The binder, a nanobody, covers a largely helical face of a helix-turn-helix protein, where exposed aliphatic and aromatic side chains lie among polar and basic ones.

Target sequence: MPDVNLPAYPLLEQILKLKGFSLQPMYSNREVAEIFGVSIRAIQDRIKRGGLTPRNLPGRARFLPLDLEQFLANSLKTIR

Starting nanobody: QVQLVESGGGLVQAGGSLRLSCAASGSISGAYSMGWYRQAPGKQRELVAAIRYFDLLVYADSVKGRFTLSRDNAKNTVYLQMNSLKPEDTAVYYCNVRDYRSYWGQGTQVTVSS

Modelled complex:
């Protein structure tokens, strides 16, 4: 039987639960900074380096939950 | 699966220094945290230091200013520089890699004599 308790975004949802946030359909740079406990400048720097790729989304939204999950999954990957 | 190899533990006098290293063999894809926990006899295992997403460095309050975590250019190895060691730092130190689960090394004994 598949593991019916595994969430769609297991890394992101672990961090959201720890921080007391709800899963949202989209995230701004500010919201991502709050979730990860970093400055907005740190988000902007990571965008410049290519670790986060912003999307063209409504309003101030720039990221989907999948984008944050993939970022977390690649956080310790060896840089070539 | 990830295998974690710790080294650098030993016996040292109070005020001394040790450097622990942990190398991960295999892929750490899917992980967002790598670092060190410790467990003293009769105590719960506690976080000592970790490097996480955004290259965040997290330290236990009891080791701030004395311990420094660093990561090499390959990013599969972390080092814990332990300065101004106290008898209270005596513990087994475990390397840890975390995704939604935890992976642990075998542990290395650090003993700080007075």
């Amino acid at each position: 039987m598949p593991d019916v308790n595994l969430p769609a975004y297991p890394l992101l949802e672990q961090i959201l639960k720890l921080k007391g946030f709800s899963l949202q359909p989209m995230y701004s740079n500010r919201e991502v900074a709050e979730i990860f406990g970093v400055s907005i400048r740190a988000i902007q720097d990571r965008i410049k380096r290519g670790g986060l790729t912003p999307r063209n989304l409504p309003g101030r939204a720039r990221f989907l939950p999948l984008d944050l999950e993939q970022f977390l999954a690649n956080s310790l990957k060896t840089i070539r | 699966q990830v295998q974690l190899v710790e080294s650098g533990g030993g016996l040292v006098q109070a005020g001394g220094s040790l450097r622990l290293s942990c190398a991960a063999s295999g892929s750490i894809s899917g992980a967002y945290s790598m670092g060190w926990y410790r467990q003293a006899p009769g105590k719960q295992r506690e976080l000592v230091a970790a490097i996480r997403y955004f290259d965040l460095l997290v330290y236990a309050d009891s080791v701030k200013g004395r311990f420094t975590l660093s990561r090499d250019n390959a990013k599969n190895t972390v080092y814990l520089q332990m300065n101004s060691l106290k008898p209270e730092d005596t513990a087994v130190y475990y390397c840890n890699v975390r995704d939604y689960r935890s992976y642990w090394g075998q542990g290395t004994q650090v003993t700080v004599s007075s």

All structures and binding effects here are computed, not measured. Numbering runs sequentially along each chain, with no antibody scheme. Substitutions are always in the binder, and each variant is built on and compared with the reference, meaning the best design so far.

## Variant 1: Y32K/F54L

Predicted affinity after Y32K/F54L stands far below that of the starting design. In CDR1, Tyr32 packs against target Leu11 and Leu72 and hydrogen-bonds to Gln14. In CDR2, Phe54 sits among target Phe36, Val38, Ala42, Ile43, Arg46, Leu52 and Phe71. Removing both rings leaves no reliable binding pose, though the pair cannot show which loss matters more.

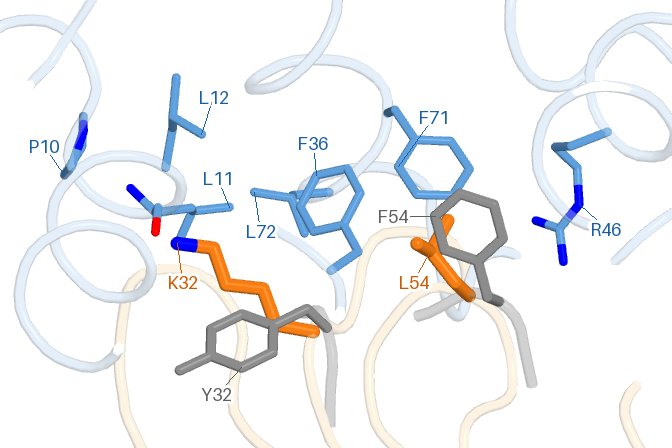
Y32K/F54L overlaid on the reference pose near target Leu11, Phe36, Phe71 and Leu72, with old side chains gray, new ones orange and target residues blue. Dashes in these pictures mark polar contacts in a single prediction; a bond that most other predictions lack is treated as absent in the text.

## Variant 2: G30Q/Y53P

For G30Q/Y53P, the computed strength of binding shrinks sharply, and no convincing complex forms. Binder Gly30 makes a backbone-to-backbone hydrogen bond with target Ala73, while Tyr53 lies against target Ile15, Phe36, Phe71 and Leu72. Glutamine may restrict CDR1, and proline both removes a ring and constrains CDR2. Either could be responsible.

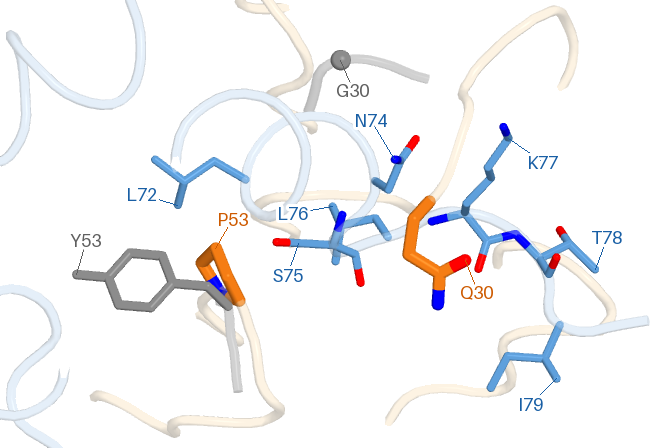
G30Q/Y53P overlaid on the reference pose, with target Leu72 and Asn74 through Ile79.

## Variant 3: F54Y/D55N

F54Y/D55N brings a large predicted loss in complex formation. It adds a hydroxyl to the ring in the hydrophobic pocket and removes the charge that lets binder Asp55 form a salt bridge with target Arg46. Both changes look conservative, yet together they leave the nanobody without a dependable placement.

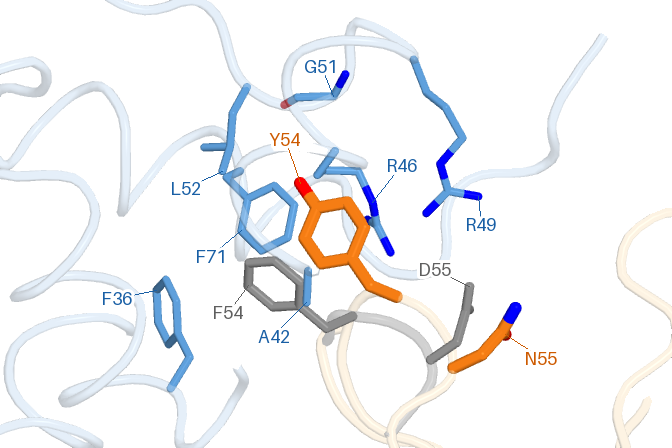
F54Y/D55N overlaid on the reference pose, near target Phe36, Arg46, Arg49 and Phe71.

## Variant 4: S33V/F54Y

Modelled binding of S33V/F54Y falls far short of the reference, with no trustworthy pose. Ser33 in CDR1 only grazes target Leu76, whereas Phe54 is surrounded by target side chains. That makes the tyrosine the likelier cause, but valine's contribution cannot be separated here.

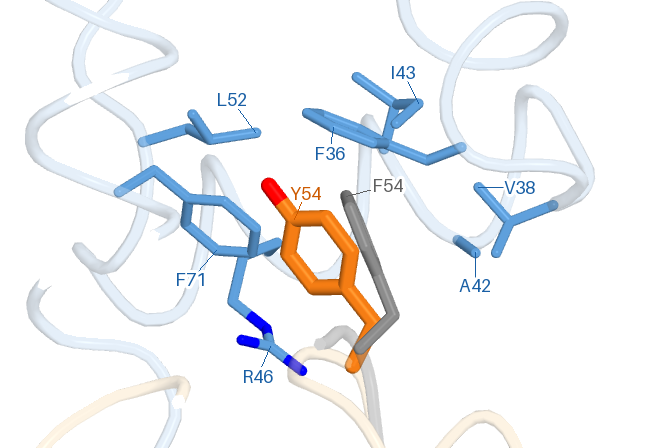
The F54Y substitution overlaid on the reference pose, among target Phe36, Val38, Ile43 and Phe71.

## Variant 5: Y32R

With Y32R, the association is predicted to be much weaker, and no clear pose emerges. Arginine can donate hydrogen bonds, but it probably replaces the tyrosine ring poorly against target Leu11 and Leu72, where it brings charge to a nonpolar surface. The same reasoning fits the earlier lysine.

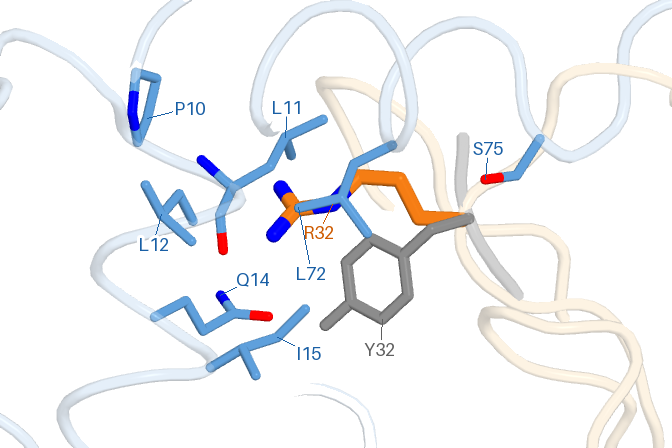
Y32R overlaid on the reference pose, near target Leu11, Gln14, Ile15 and Leu72.

## Variant 6: I28L/S29N

Predicted affinity after I28L/S29N rises above that of the reference. In CDR1, Leu28 keeps isoleucine's contact with target Leu76, and Asn29 rests against target Lys77, where serine only brushed Ala73. Binder Ala31 also gains packing on Leu76, while Tyr53 loses target Phe71. The loop seems to sit better along the target's C-terminal helix, though neither substitution can be credited alone. Both carry forward.

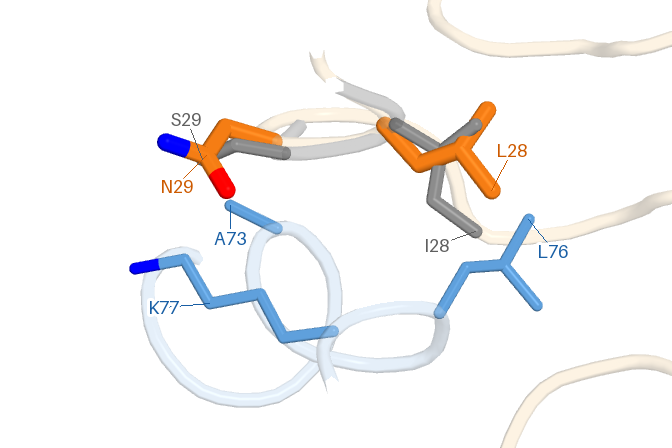
I28L/S29N beside target Ala73, Leu76 and Lys77.

## Variant 7: L56Y

For L56Y, computed binding strength drops steeply. Leu56 in CDR2 packs against target Val38 at the edge of the Phe54 pocket. Tyrosine gives no settled pose, perhaps because its longer, rigid side chain does not fit there.

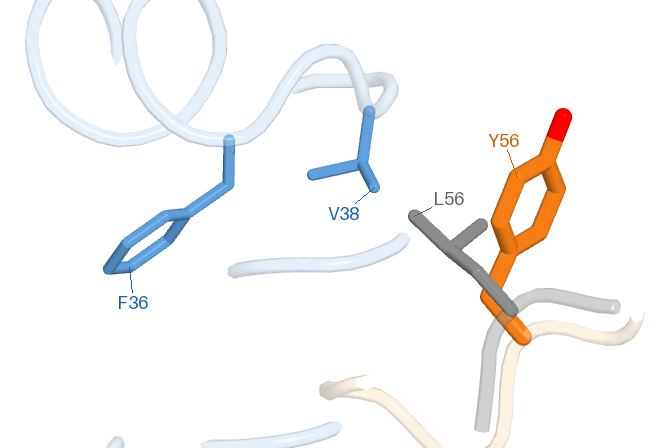
L56Y near target Phe36 and Val38.

## Variant 8: F54L

F54L alone causes a large predicted loss, so it does not need Y32K to unsettle the complex. Leucine is still hydrophobic, but it probably cannot fill the space between target Phe36, Ile43 and Phe71 as a flat aromatic ring does.

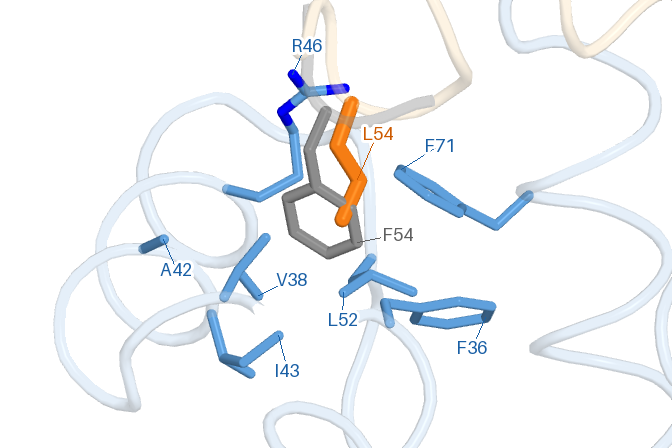
F54L overlaid on the reference pose, among target Phe36, Ile43, Leu52 and Phe71.

## Variant 9: D55E

Modelled binding of D55E shows a gain over the reference. Aspartate and glutamate both form the salt bridge with target Arg46, so the contacts alone do not explain the difference. The extra methylene may let the carboxylate approach more comfortably. Glu55 joins the reference.

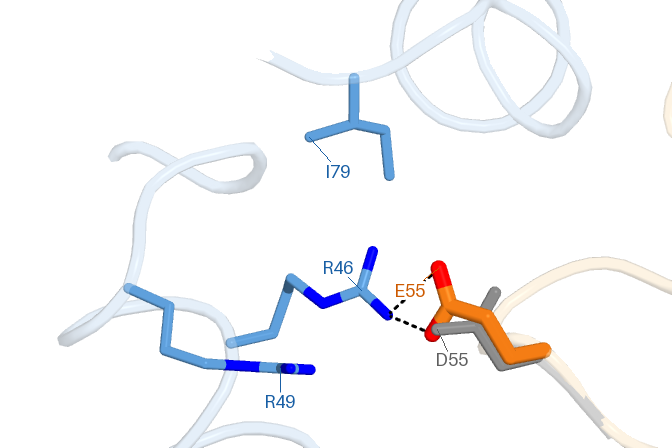
D55E with target Arg46, Arg49 and Ile79.

## Variant 10: R98Y

With R98Y, the interaction is predicted to be far weaker, with no reliable pose. Arg98 in CDR3 makes only glancing contact with target Gln14, too little to explain so large an effect. It may instead help shape its own loop.

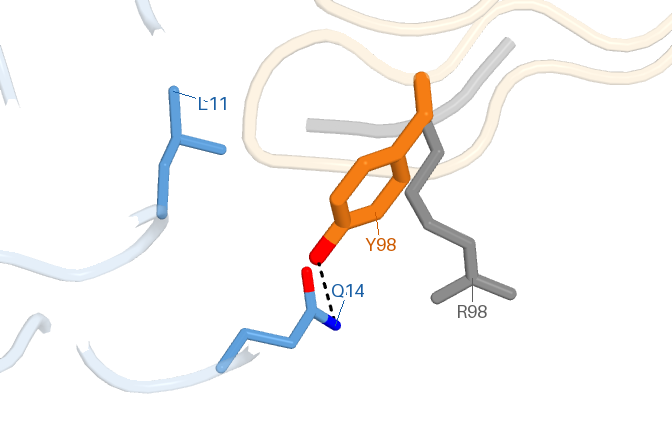
R98Y near target Leu11 and Gln14.

## Variant 11: F54Y

Predicted affinity after F54Y alone lies far below that of the reference. Phe54 here touches target Phe36, Val38, Ile43, Arg46 and Phe71, and one added hydroxyl is enough to lose a credible pose. The pocket probably lacks either room or a hydrogen-bond partner for it. This substitution could account for both earlier pairs containing it.

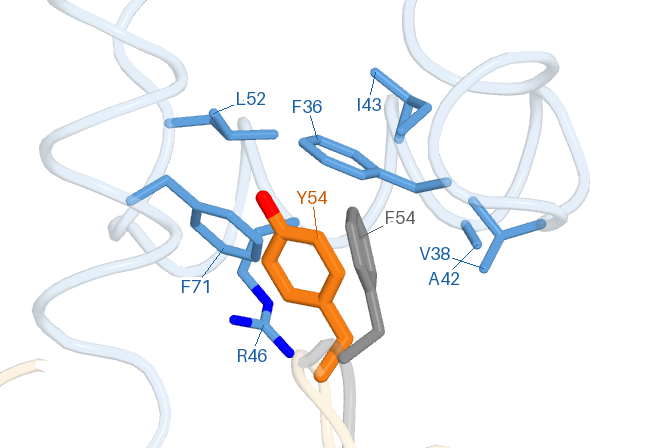
F54Y overlaid on the reference pose, among target Phe36, Val38, Arg46 and Phe71.

## Variant 12: R101L

For R101L, computed binding weakens, though less drastically than in the other losses. Neither arginine nor leucine at this CDR3 position touches the target consistently, but binder Tyr32 loses its packing against target Leu72. That suggests an indirect effect on how the loops sit.

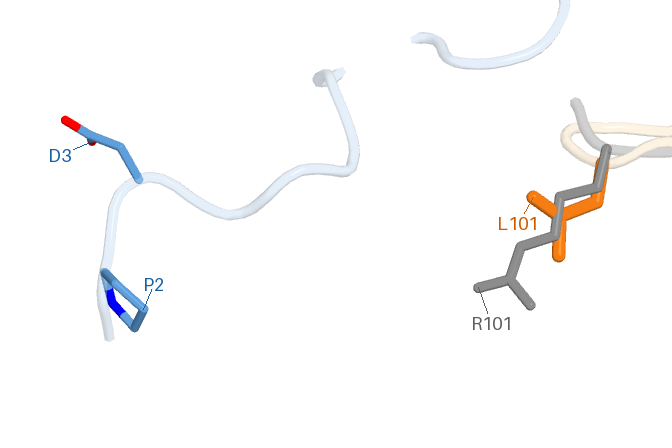
R101L with target Pro2 and Asp3.

## Variant 13: E55L

E55L produces a large predicted loss, and the complex has no well-defined arrangement. Leucine cannot make Glu55's salt bridge with target Arg46, and a nonpolar side chain is probably a poor neighbor for that charge.

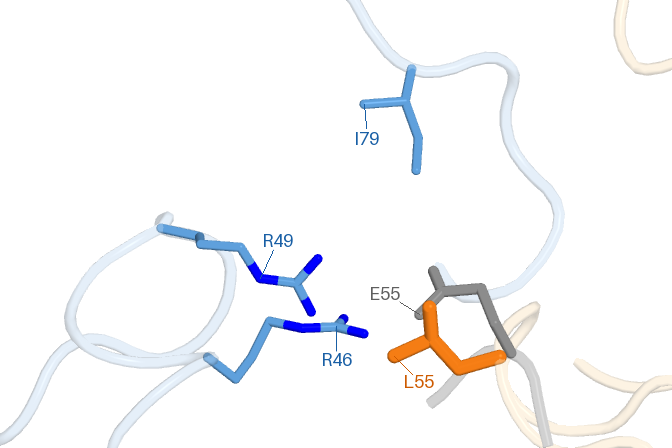
E55L overlaid on the reference pose, near target Arg46 and Arg49.

## Variant 14: Y100D

Modelled binding of Y100D is far poorer than the reference, with no dependable pose. Tyr100 in CDR3 lies against target Leu6 and Pro10 and makes a backbone hydrogen bond with Gln14. Aspartate could in principle keep that bond, so the likelier problem is putting a small, charged group on a hydrophobic patch.

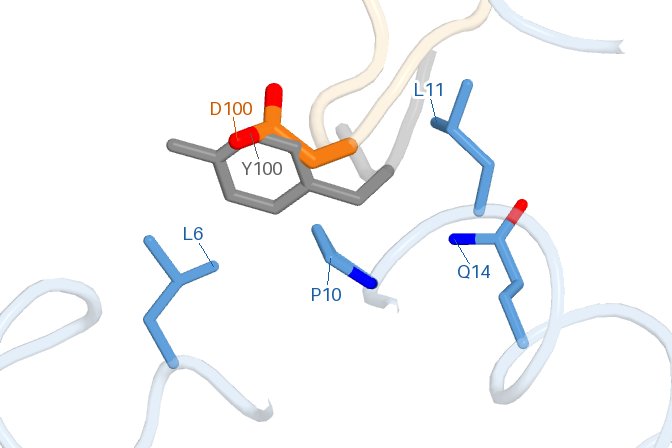
Y100D overlaid on the reference pose, near target Leu6, Pro10, Leu11 and Gln14.

## Variant 15: D99S

With D99S, the association is predicted to be stronger. Asp99 in CDR3 only skims target Leu11 and Gln14, whereas Ser99 makes a backbone hydrogen bond with Gln14. Binder Tyr100 gives up its own bond to Gln14 and trades target Leu6 for Leu11. A small, neutral residue may let the loop settle closer to this helix. Ser99 is kept.

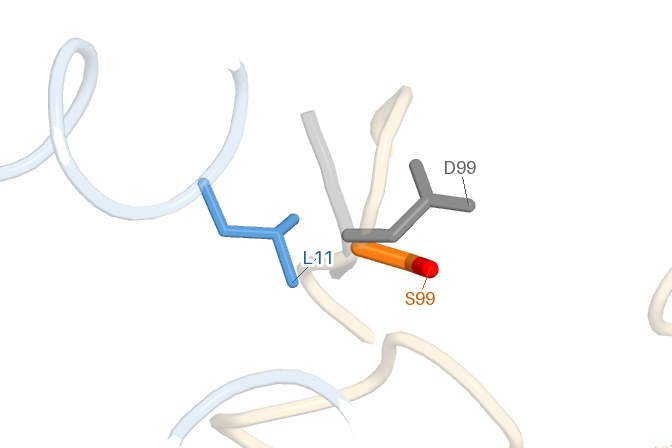
D99S beside target Leu11.

## Variant 16: F54Y

Predicted affinity after F54Y, now alongside Ser99, again stands far below the reference. Phe54 still occupies the pocket around target Phe36, Ala42, Ile43 and Phe71, and tyrosine again yields no convincing pose. The CDR3 change apparently does nothing to accommodate the hydroxyl.

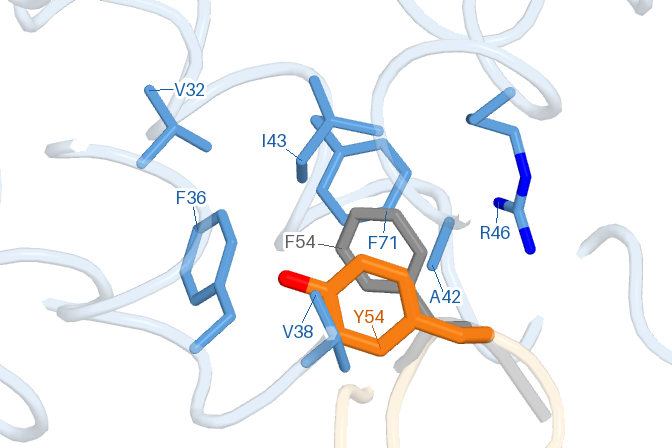
F54Y overlaid on the reference pose, among target Phe36, Ala42, Ile43 and Phe71.

## Variant 17: E55Q

For E55Q, computed binding strength falls sharply. In the current reference, Glu55 forms salt bridges with both target Arg46 and Arg49, while Gln55 holds no lasting contact. Binder Ala31 also loses its backbone hydrogen bond and packing with target Leu76, and Tyr100 loses target Leu11. Glutamine is nearly the same shape as glutamate, which points to charge as the requirement, as E55L also suggests.

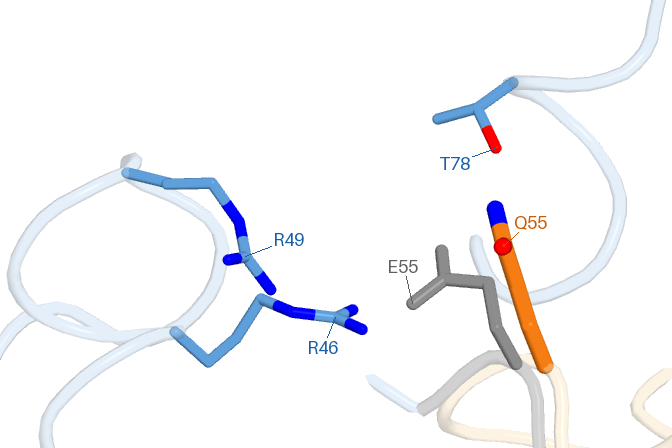
E55Q with target Arg46, Arg49 and Thr78.

## What this target wants

The best design carries I28L/S29N/D55E/D99S. It is predicted to bind far better than the start, although its modelled interface is only moderately confident.

Final sequence: QVQLVESGGGLVQAGGSLRLSCAASGSLNGAYSMGWYRQAPGKQRELVAAIRYFELLVYADSVKGRFTLSRDNAKNTVYLQMNSLKPEDTAVYYCNVRSYRSYWGQGTQVTVSS

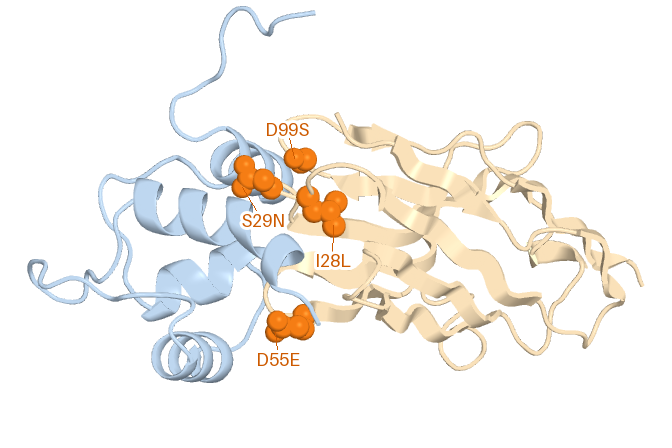
The final complex, with the target pale blue, the binder pale orange and side chains that differ from the start as orange spheres.

In CDR2, the predictions favor phenylalanine at binder position 54, in the pocket around target Phe36, Ile43 and Phe71. Next to it they favor an acid at 55, preferably glutamate, facing target Arg46 and Arg49, and leucine over tyrosine at 56. Tyr53 adds packing against target Ile15, Phe36 and Leu72, though it is never changed alone.

At the target's N-terminal helix, they favor aromatic rings at binder positions 32 and 100, covering target Pro10, Leu11 and Ile15 between them, with serine preferred to aspartate at 99 beside target Gln14. At the C-terminal end, binder Gly30, Ala31 and framework Arg71 hydrogen-bond to the target backbone at Ala73, Ser75 and Leu76. The Leu28/Asn29 pair is favored nearby, although neither keeps a steady contact in the final model.

The predictions argue against leucine or tyrosine at 54, a neutral residue at 55, and charges in place of the rings at 32 and 100. They also favor keeping binder Arg98 and Arg101, whose tested replacements are costly despite little direct contact with the target.